# An antibody Fv against a bacterial zinc-finger protein

The starting design is an antibody Fv that sits mainly on the loops of its target, a bacterial transcription factor zinc-finger domain-containing protein.

Target sequence: MNKRMKMCPACQQGYLYHSKPKYLHDEIILCDECDAVWLKGMNIFYGEYEKDFYSYVPFMESQGITSECIWEGDLFDHPYYEDENSNDMD

Starting design: VH: QVQLVQSGAEVKKPGASVKVSCKAFGYTSSFRRIHWVRQAPGQGLEWVGWISHKFGLTNYAQKFQGRVTMTRDTSISTAYMELSRLRSDDTAVYYCARRSSDVLGFSIWGQGTMVTVSS VL: DIQMTQSPSSVSASVGDRVTIACRASESNINNLNWYQQRPGKAPQLLIYAASNLQSGVPSRFSGSGSGTDFTLTINSLQPEDFATYYCQQGLFFTQTFGGGTKLEIK

A model of the two together, with the target as the first chain:
Amino acid sequence: MNKRMKMCPACQQGYLYHSKPKYLHDEIILCDECDAVWLKGMNIFYGEYEKDFYSYVPFMESQGITSECIWEGDLFDHPYYEDENSNDMD
Amino acid sequence: QVQLVQSGAEVKKPGASVKVSCKAFGYTSSFRRIHWVRQAPGQGLEWVGWISHKFGLTNYAQKFQGRVTMTRDTSISTAYMELSRLRSDDTAVYYCARRSSDVLGFSIWGQGTMVTVSS
Amino acid sequence: DIQMTQSPSSVSASVGDRVTIACRASESNINNLNWYQQRPGKAPQLLIYAASNLQSGVPSRFSGSGSGTDFTLTINSLQPEDFATYYCQQGLFFTQTFGGGTKLEIK
Repeated sequence: MNKRMKMCPACQQGYLYHSKPKYLHDEIILCDECDAVWLKGMNIFYGEYEKDFYSYVPFMESQGITSECIWEGDLFDHPYYEDENSNDMD
Repeated sequence: QVQLVQSGAEVKKPGASVKVSCKAFGYTSSFRRIHWVRQAPGQGLEWVGWISHKFGLTNYAQKFQGRVTMTRDTSISTAYMELSRLRSDDTAVYYCARRSSDVLGFSIWGQGTMVTVSS
Repeated sequence: DIQMTQSPSSVSASVGDRVTIACRASESNINNLNWYQQRPGKAPQLLIYAASNLQSGVPSRFSGSGSGTDFTLTINSLQPEDFATYYCQQGLFFTQTFGGGTKLEIK
């Protein structure tokens, strides 16, 4: 039985992935279409920008990672599936 | 700057298949979905489907389900669309398209590939 | 399926005129409505993304507005290069739908 991949709530066009940018210490959750970012433990929903989600380029710049380095690593390492974050947002 | 370059025009007979390529150039060329959009002569734009970059996931418009296959070769940053059992009403220009980083719309388009299906 | 109804299907106008093109979606989507210009024999070019955002390099005489299911593209003070076909496009649930197009012709 195949798990269902999580649709991005921000754009409703992309899927979410666990992402491992080369120079970022922690994994993030990244949309493969609109570049929306959620941090580990965040509620995955389309909320307020820079409160409830981020955008990849500005987020990486805020972490001190700039230029072409932000595109290195396993940006779409493996899919984020439905129910990975299902129990903490009620 | 990202560019999409497509393969050349094709002339096919009904019942044949065609495979169109779309090569991406630029430092972010391997990240985005490639969408395929076609346009019959004198007609509007029609979405065919997309293929995801890294995992090769696909989604096809229902009209094309069962006749279209999209693949990619990540080593050469190239996406492919193959349409089988061609009919005369498949005659169209086929575009590949994608978005750029901060833009929801398709900001980057290939030049188009004319596919002519005639008996 | 999402339907995108675009009106009018054609419009005749003169240089300097103001033109408004409408696009109605059968279902609401967040801001994923986009506008394209297409000249004959060329690929479409993005004008407006996310309902109201002007794409880089697009003249300020183009603007987009609307939300929910009703959207408009406005062109102020038409120029000769604006005579083309215009398309709206909406994405929903991993699919894309284009409007039928509006051909803008010189009067």

Binder residues are marked HC (heavy chain) or LC (light chain), and unmarked residues belong to the target. Numbering is sequential along each chain.

CDR-L3 lies along the target loop from Q12 to Y15. Arginines in CDR-H1 meet the acidic D32, E33 and D35, while aromatic residues in CDR-H1 and CDR-H2 rest against Y17, W71 and F76. All structures and effects described here come from computational prediction and scoring of the interface, not from measurement. Each variant is made from the incumbent, the best design so far, and compared with it.

## CDR-L3 at target Q12 and Q13

LC Q96S shortens a glutamine that hydrogen-bonds to target Q13. Predicted affinity decreases, and the variant cannot be placed reliably on the target. Serine may be too short to reach the partner that the glutamine amide finds.

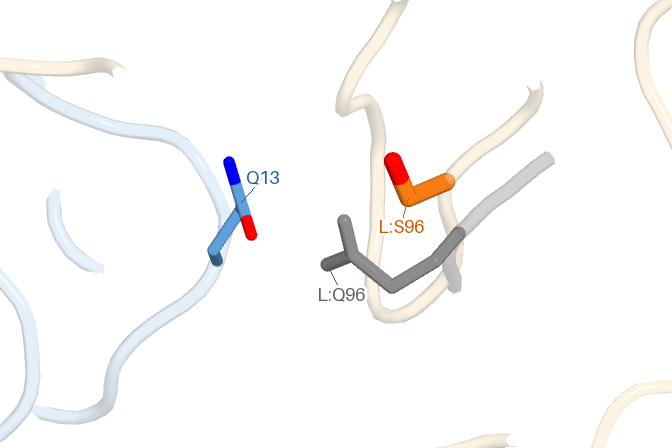
LC Q96S beside target Q13, with the old side chain in gray, the new one in orange and the target in blue. Dashes in these pictures mark polar contacts in a single prediction; the text counts only contacts that most of the models share.

LC L92N puts an amide in place of a leucine that only grazes target Q12 and Q13. The variant ranks worse, and its binding mode is uncertain. The leucine's faint contacts do not explain the loss.

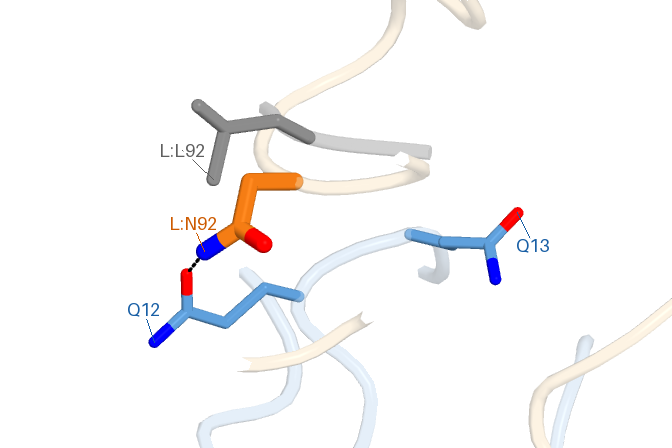
LC L92N with target Q12 and Q13.

## The acidic patch and the flanking contacts

HC S52R introduces a long cation where serine makes marginal contact with target D32. The edit is predicted to be deleterious. No dependable pose emerges, but arginine may be too bulky for this site despite the nearby acid.

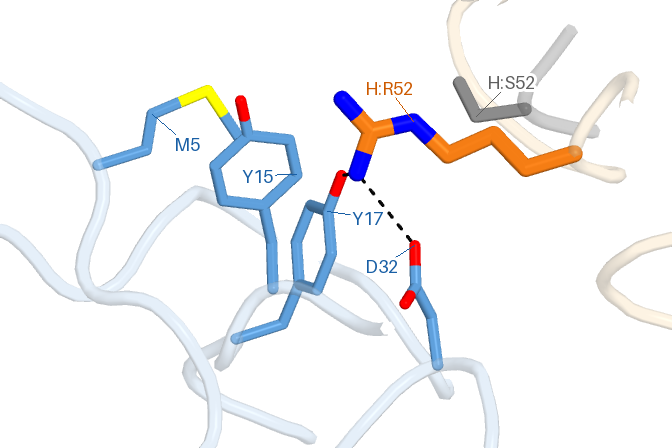
HC S52R with target M5, Y15, Y17 and D32.

HC R32Y exchanges the arginine that forms a salt bridge with target D35 for an aromatic residue. Predicted affinity is lower, and the new contacts are unresolved. A neutral tyrosine cannot replace the charge pair, which is a likely cause.

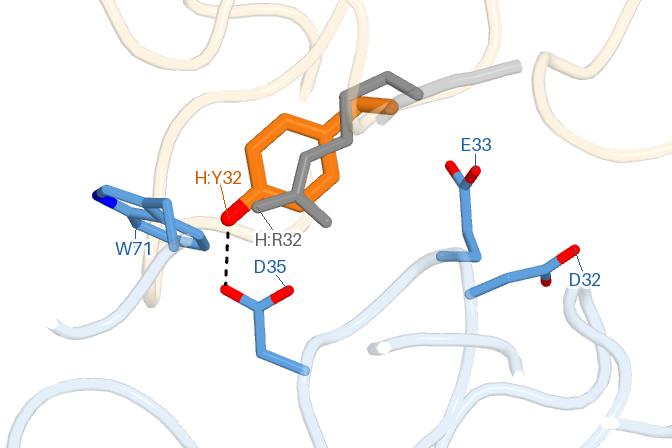
HC R32Y with target D32, E33, D35 and W71.

HC K54R, LC I30L and LC F93I come together. The lysine lies against target F76 and the isoleucine against Q12 and Y46, while the phenylalanine touches M7 and shares a backbone hydrogen bond with Q12. The combination is expected to reduce affinity, so the starting design remains the incumbent. With simultaneous edits and no trustworthy geometry, the loss cannot be traced to one position.

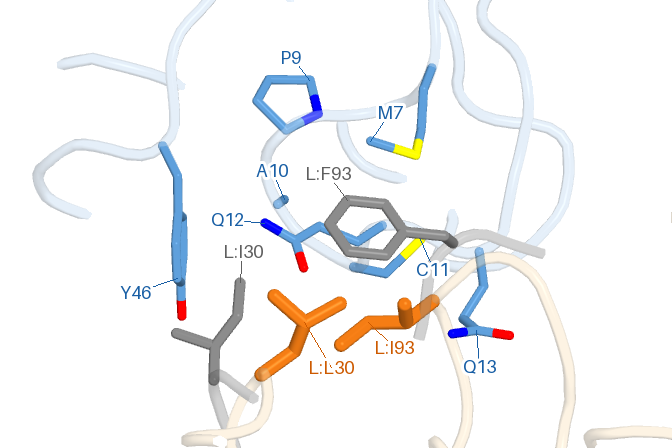
LC I30L and LC F93I, overlaid on the earlier design's pose, near target M7, Q12 and Y46.

HC R33N replaces an arginine that forms salt bridges with target D32 and E33 and a hydrogen bond to the Q13 backbone. Predicted affinity increases, and the edit is carried forward in a new incumbent. Asparagine fits against D32 and hydrogen-bonds to both acids and to the D32 backbone.

The surroundings adjust as well: HC R32 gains contact with W71, HC H35 with E33 and HC R99 with Q13, while HC F31 leaves W71 and F76, and HC F55 leaves F76. A compact amide probably suits this space better than a long cation, satisfying the acids at close range without a formal charge.

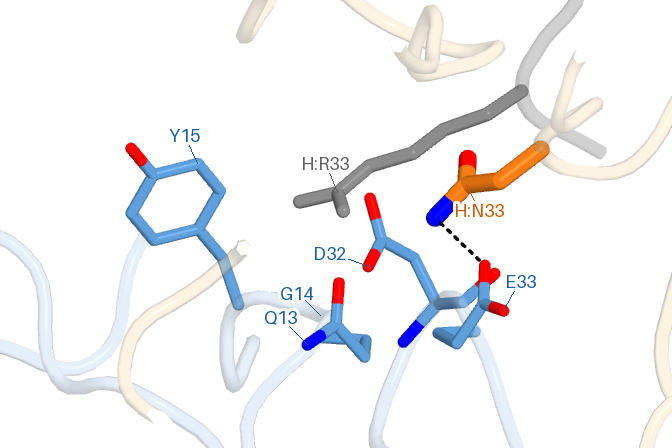
HC R33N with target Q13, D32 and E33.

## The light chain along the target's Q12 loop

LC F94G removes a ring that lies across target M7, Q13, G14 and Y15, at a position whose backbone hydrogen-bonds to that of Q12. The variant ranks worse than the incumbent. The backbone bond survives, but the ring's contacts vanish and LC F93 loses M7. The side chain thus appears to supply useful packing and perhaps to steady its neighbour.

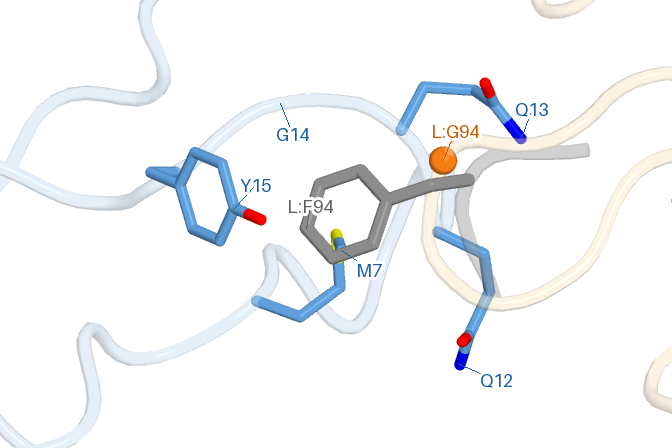
LC F94G with target M7 and Q12 through Y15.

LC Q96Y enlarges the glutamine that both touches and hydrogen-bonds to target Q13. Predicted affinity decreases. Tyrosine still touches Q13 but bonds to E33 instead. HC K54 and HC R99 gain bonds to the target backbone and HC F55 reaches P79, yet HC N33 loses its bonds to D32 and HC R32 parts from W71. Taken with the serine variant, this suggests that glutamine has the length and chemistry to bond to Q13 without disturbing the heavy chain.

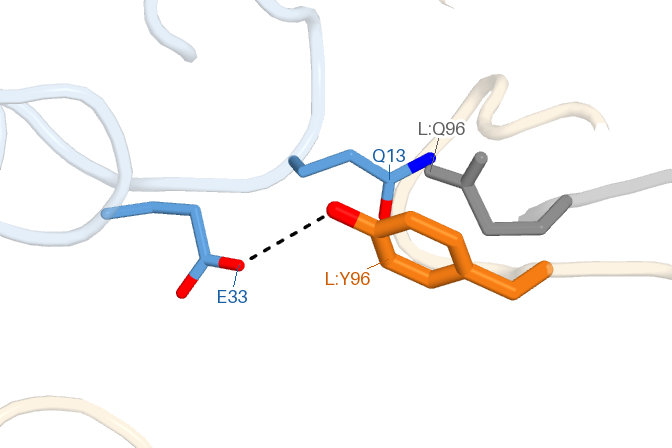
LC Q96Y with target Q13 and E33.

LC I30S, LC N32Y and LC F94G alter, respectively, the isoleucine against target Q12 and Y46, an asparagine bonded to the C11 backbone, and the ring over M7 and Q13 through Y15. Together they are predicted to be deleterious, and the complex is poorly defined. Removing the ring is unfavorable by itself, so the other two edits cannot be judged from this result.

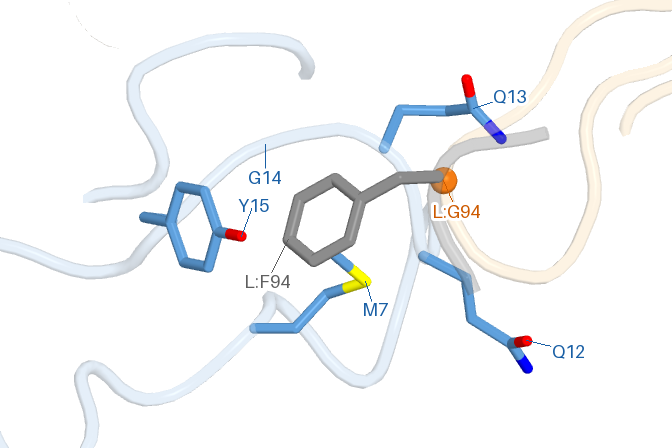
The LC F94G edit of this variant, with target M7, Q13, G14 and Y15.

LC N29V places a branched hydrocarbon where asparagine hydrogen-bonds to target Q12. Predicted affinity is far lower, with no credible placement of the binder. Valine cannot make that side-chain bond and may also distort CDR-L1, since it tolerates fewer backbone conformations than asparagine.

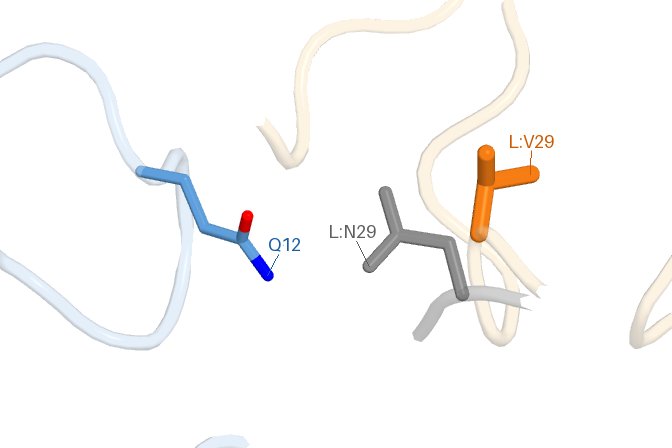
LC N29V, overlaid on the earlier design's pose, beside target Q12.

HC S101G, LC I30S and LC F94G each shrink a side chain: the serine touching target D35 and V57, the isoleucine touching Q12 and Y46, and the ring spanning M7 and Q13 through Y15. This variant ranks worse, and its contacts cannot be assigned with confidence. Lost packing is a plausible reason, though the missing ring alone could account for a decline.

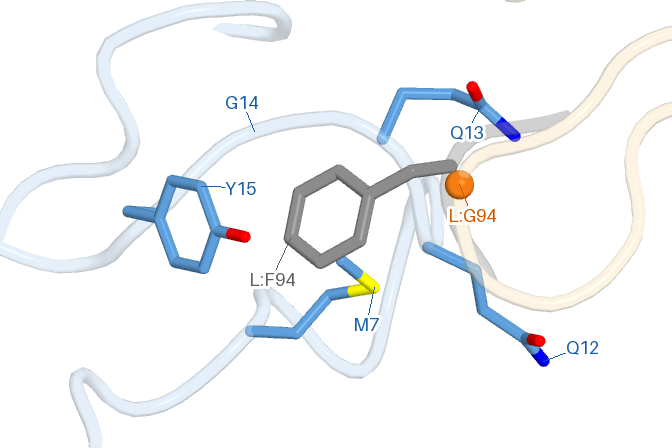
LC F94G in this combination, with target M7 and Q12 through Y15.

## The heavy chain at target D32, E33 and Y15

HC N33K returns a positive charge to the site where asparagine hydrogen-bonds to target D32 and E33. The edit is expected to reduce affinity greatly, and the prediction settles on no reliable arrangement. Both lysine and arginine rank below asparagine here, which suggests that size and hydrogen-bond geometry matter more than opposite charge.

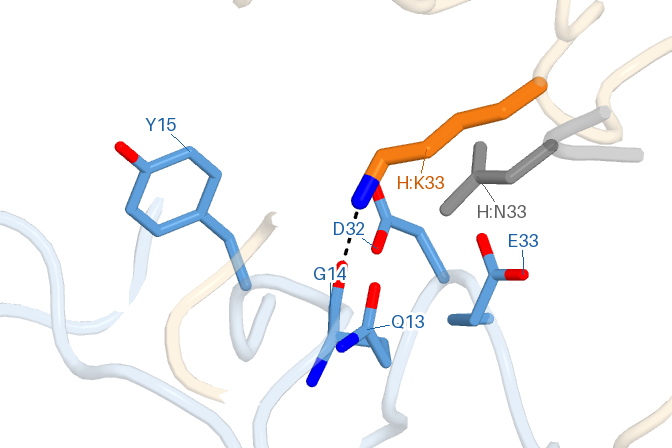
HC N33K with target Q13, D32 and E33.

HC L57I moves the branch point of a side chain resting on target M5 and Y15. Predicted affinity is higher, and the edit joins HC R33N in the incumbent. Isoleucine keeps the same partners. Elsewhere, HC K54 bonds to the F76 backbone and LC F93 to the Q12 backbone, while HC N33 loses its packing with D32 and LC Q96 its packing with Q13. The local contacts do not explain the gain, though the more constrained isoleucine may seat CDR-H2 more favorably.

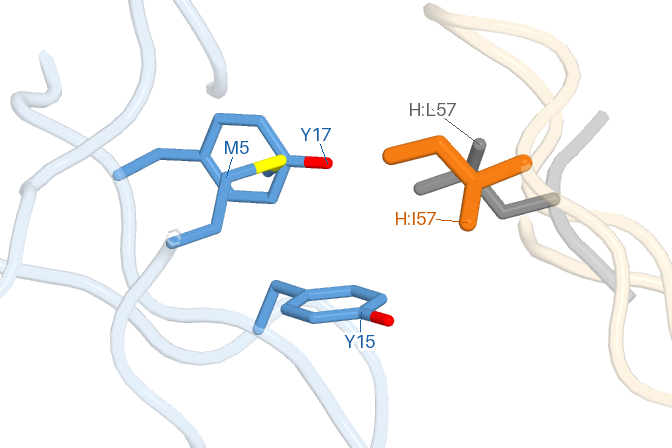
HC L57I with target M5, Y15 and Y17.

## CDR-L3 and the contacts at target Y46 and F76

LC G91S and LC L92Y enlarge residues that only brush target Q13 and, for the leucine, Q12, while LC F94G removes the ring covering M7 and Q13 through Y15. Predicted affinity decreases. LC S91 and HC H35 gain hydrogen bonds to Q13, LC Y92 scarcely reaches Q12, and LC G94 keeps only its backbone bond. HC I57 loses Y15, and the bonds from HC K54 and LC F93 to the target backbone disappear. The added polar contacts apparently do not make up for these losses.

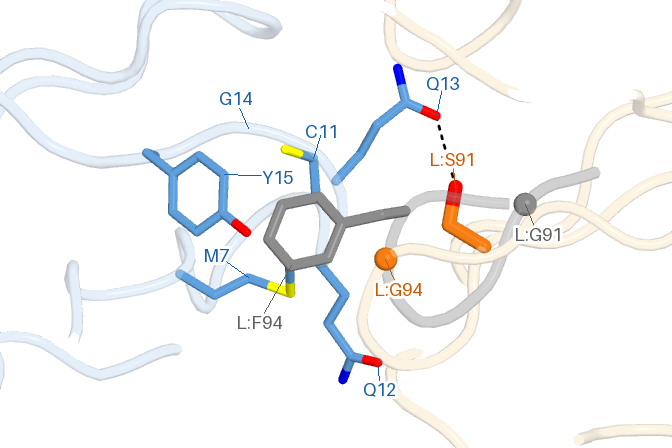
LC F94G and LC G91S with target M7, Q12, Q13 and Y15.

HC K54H, LC I30M and LC F93R change a lysine bonded to the target F76 backbone, an isoleucine against C11 and Y46, and a phenylalanine that touches M7 and pairs with the Q12 backbone. The set is predicted to be beneficial, and all three edits enter the incumbent. Histidine lies against F76, methionine meets A10 and Y46, and arginine keeps the backbone bond while giving up M7. LC N29 takes over from LC N32 in bonding to the C11 backbone, and LC L92 closes on Q12.

No single edit can be credited. The earlier set at these positions, made on a different incumbent, ranks worse despite looking more conservative, so the outcome probably depends on the particular side chains and their surroundings.

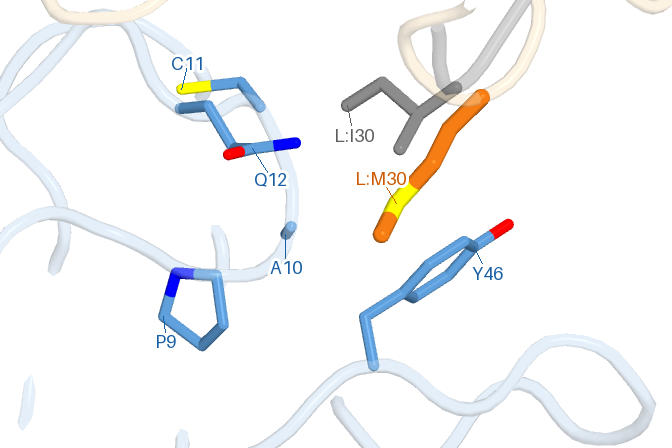
LC I30M with target A10, C11 and Y46.

## The interface as a whole

The best design carries HC R33N, HC K54H, HC L57I, LC I30M and LC F93R. It ranks far better than the starting design, and its interface is predicted with moderate confidence.

Final design: VH: QVQLVQSGAEVKKPGASVKVSCKAFGYTSSFRNIHWVRQAPGQGLEWVGWISHHFGITNYAQKFQGRVTMTRDTSISTAYMELSRLRSDDTAVYYCARRSSDVLGFSIWGQGTMVTVSS VL: DIQMTQSPSSVSASVGDRVTIACRASESNMNNLNWYQQRPGKAPQLLIYAASNLQSGVPSRFSGSGSGTDFTLTINSLQPEDFATYYCQQGLRFTQTFGGGTKLEIK

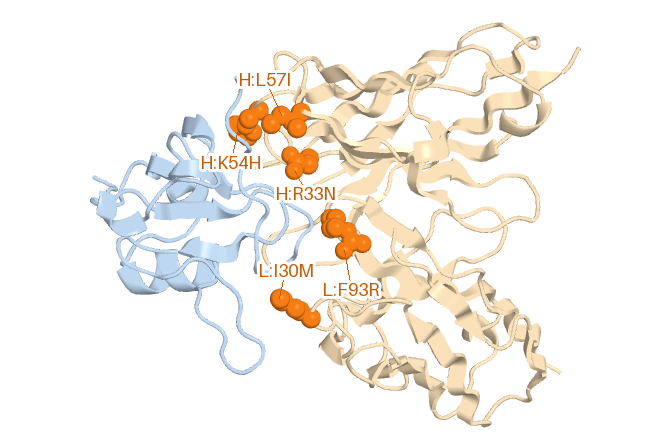
The whole final complex, with the target in pale blue, the binder in pale orange and the side chains that differ from the start as orange spheres.

At the target's acidic patch, the predictions favor a short, neutral amide at HC 33 for D32 and E33, and an arginine at HC 32 for D35. Along the Q12 loop they favor asparagine at LC 29 and glutamine at LC 96 as hydrogen-bond partners for Q12 and Q13, with a phenylalanine at LC 94 to cover M7 and Q13 through Y15.

Around these sites, isoleucine is preferred to leucine at HC 57, against M5 and Y15. HC H54, LC M30 and LC R93 are supported only as a set. The modelled interface also includes HC Y27 and HC F31 on W71, HC F55 on Y17 and F76, and a salt bridge from HC R99 to E33, although no edit tests these.

The predictions argue against long cations at HC 33 or HC 52, however close the acids lie, and against asparagine at LC 92. They also disfavor losing the charge at HC 32, replacing the amides at LC 29 and LC 96, or stripping the ring from LC 94.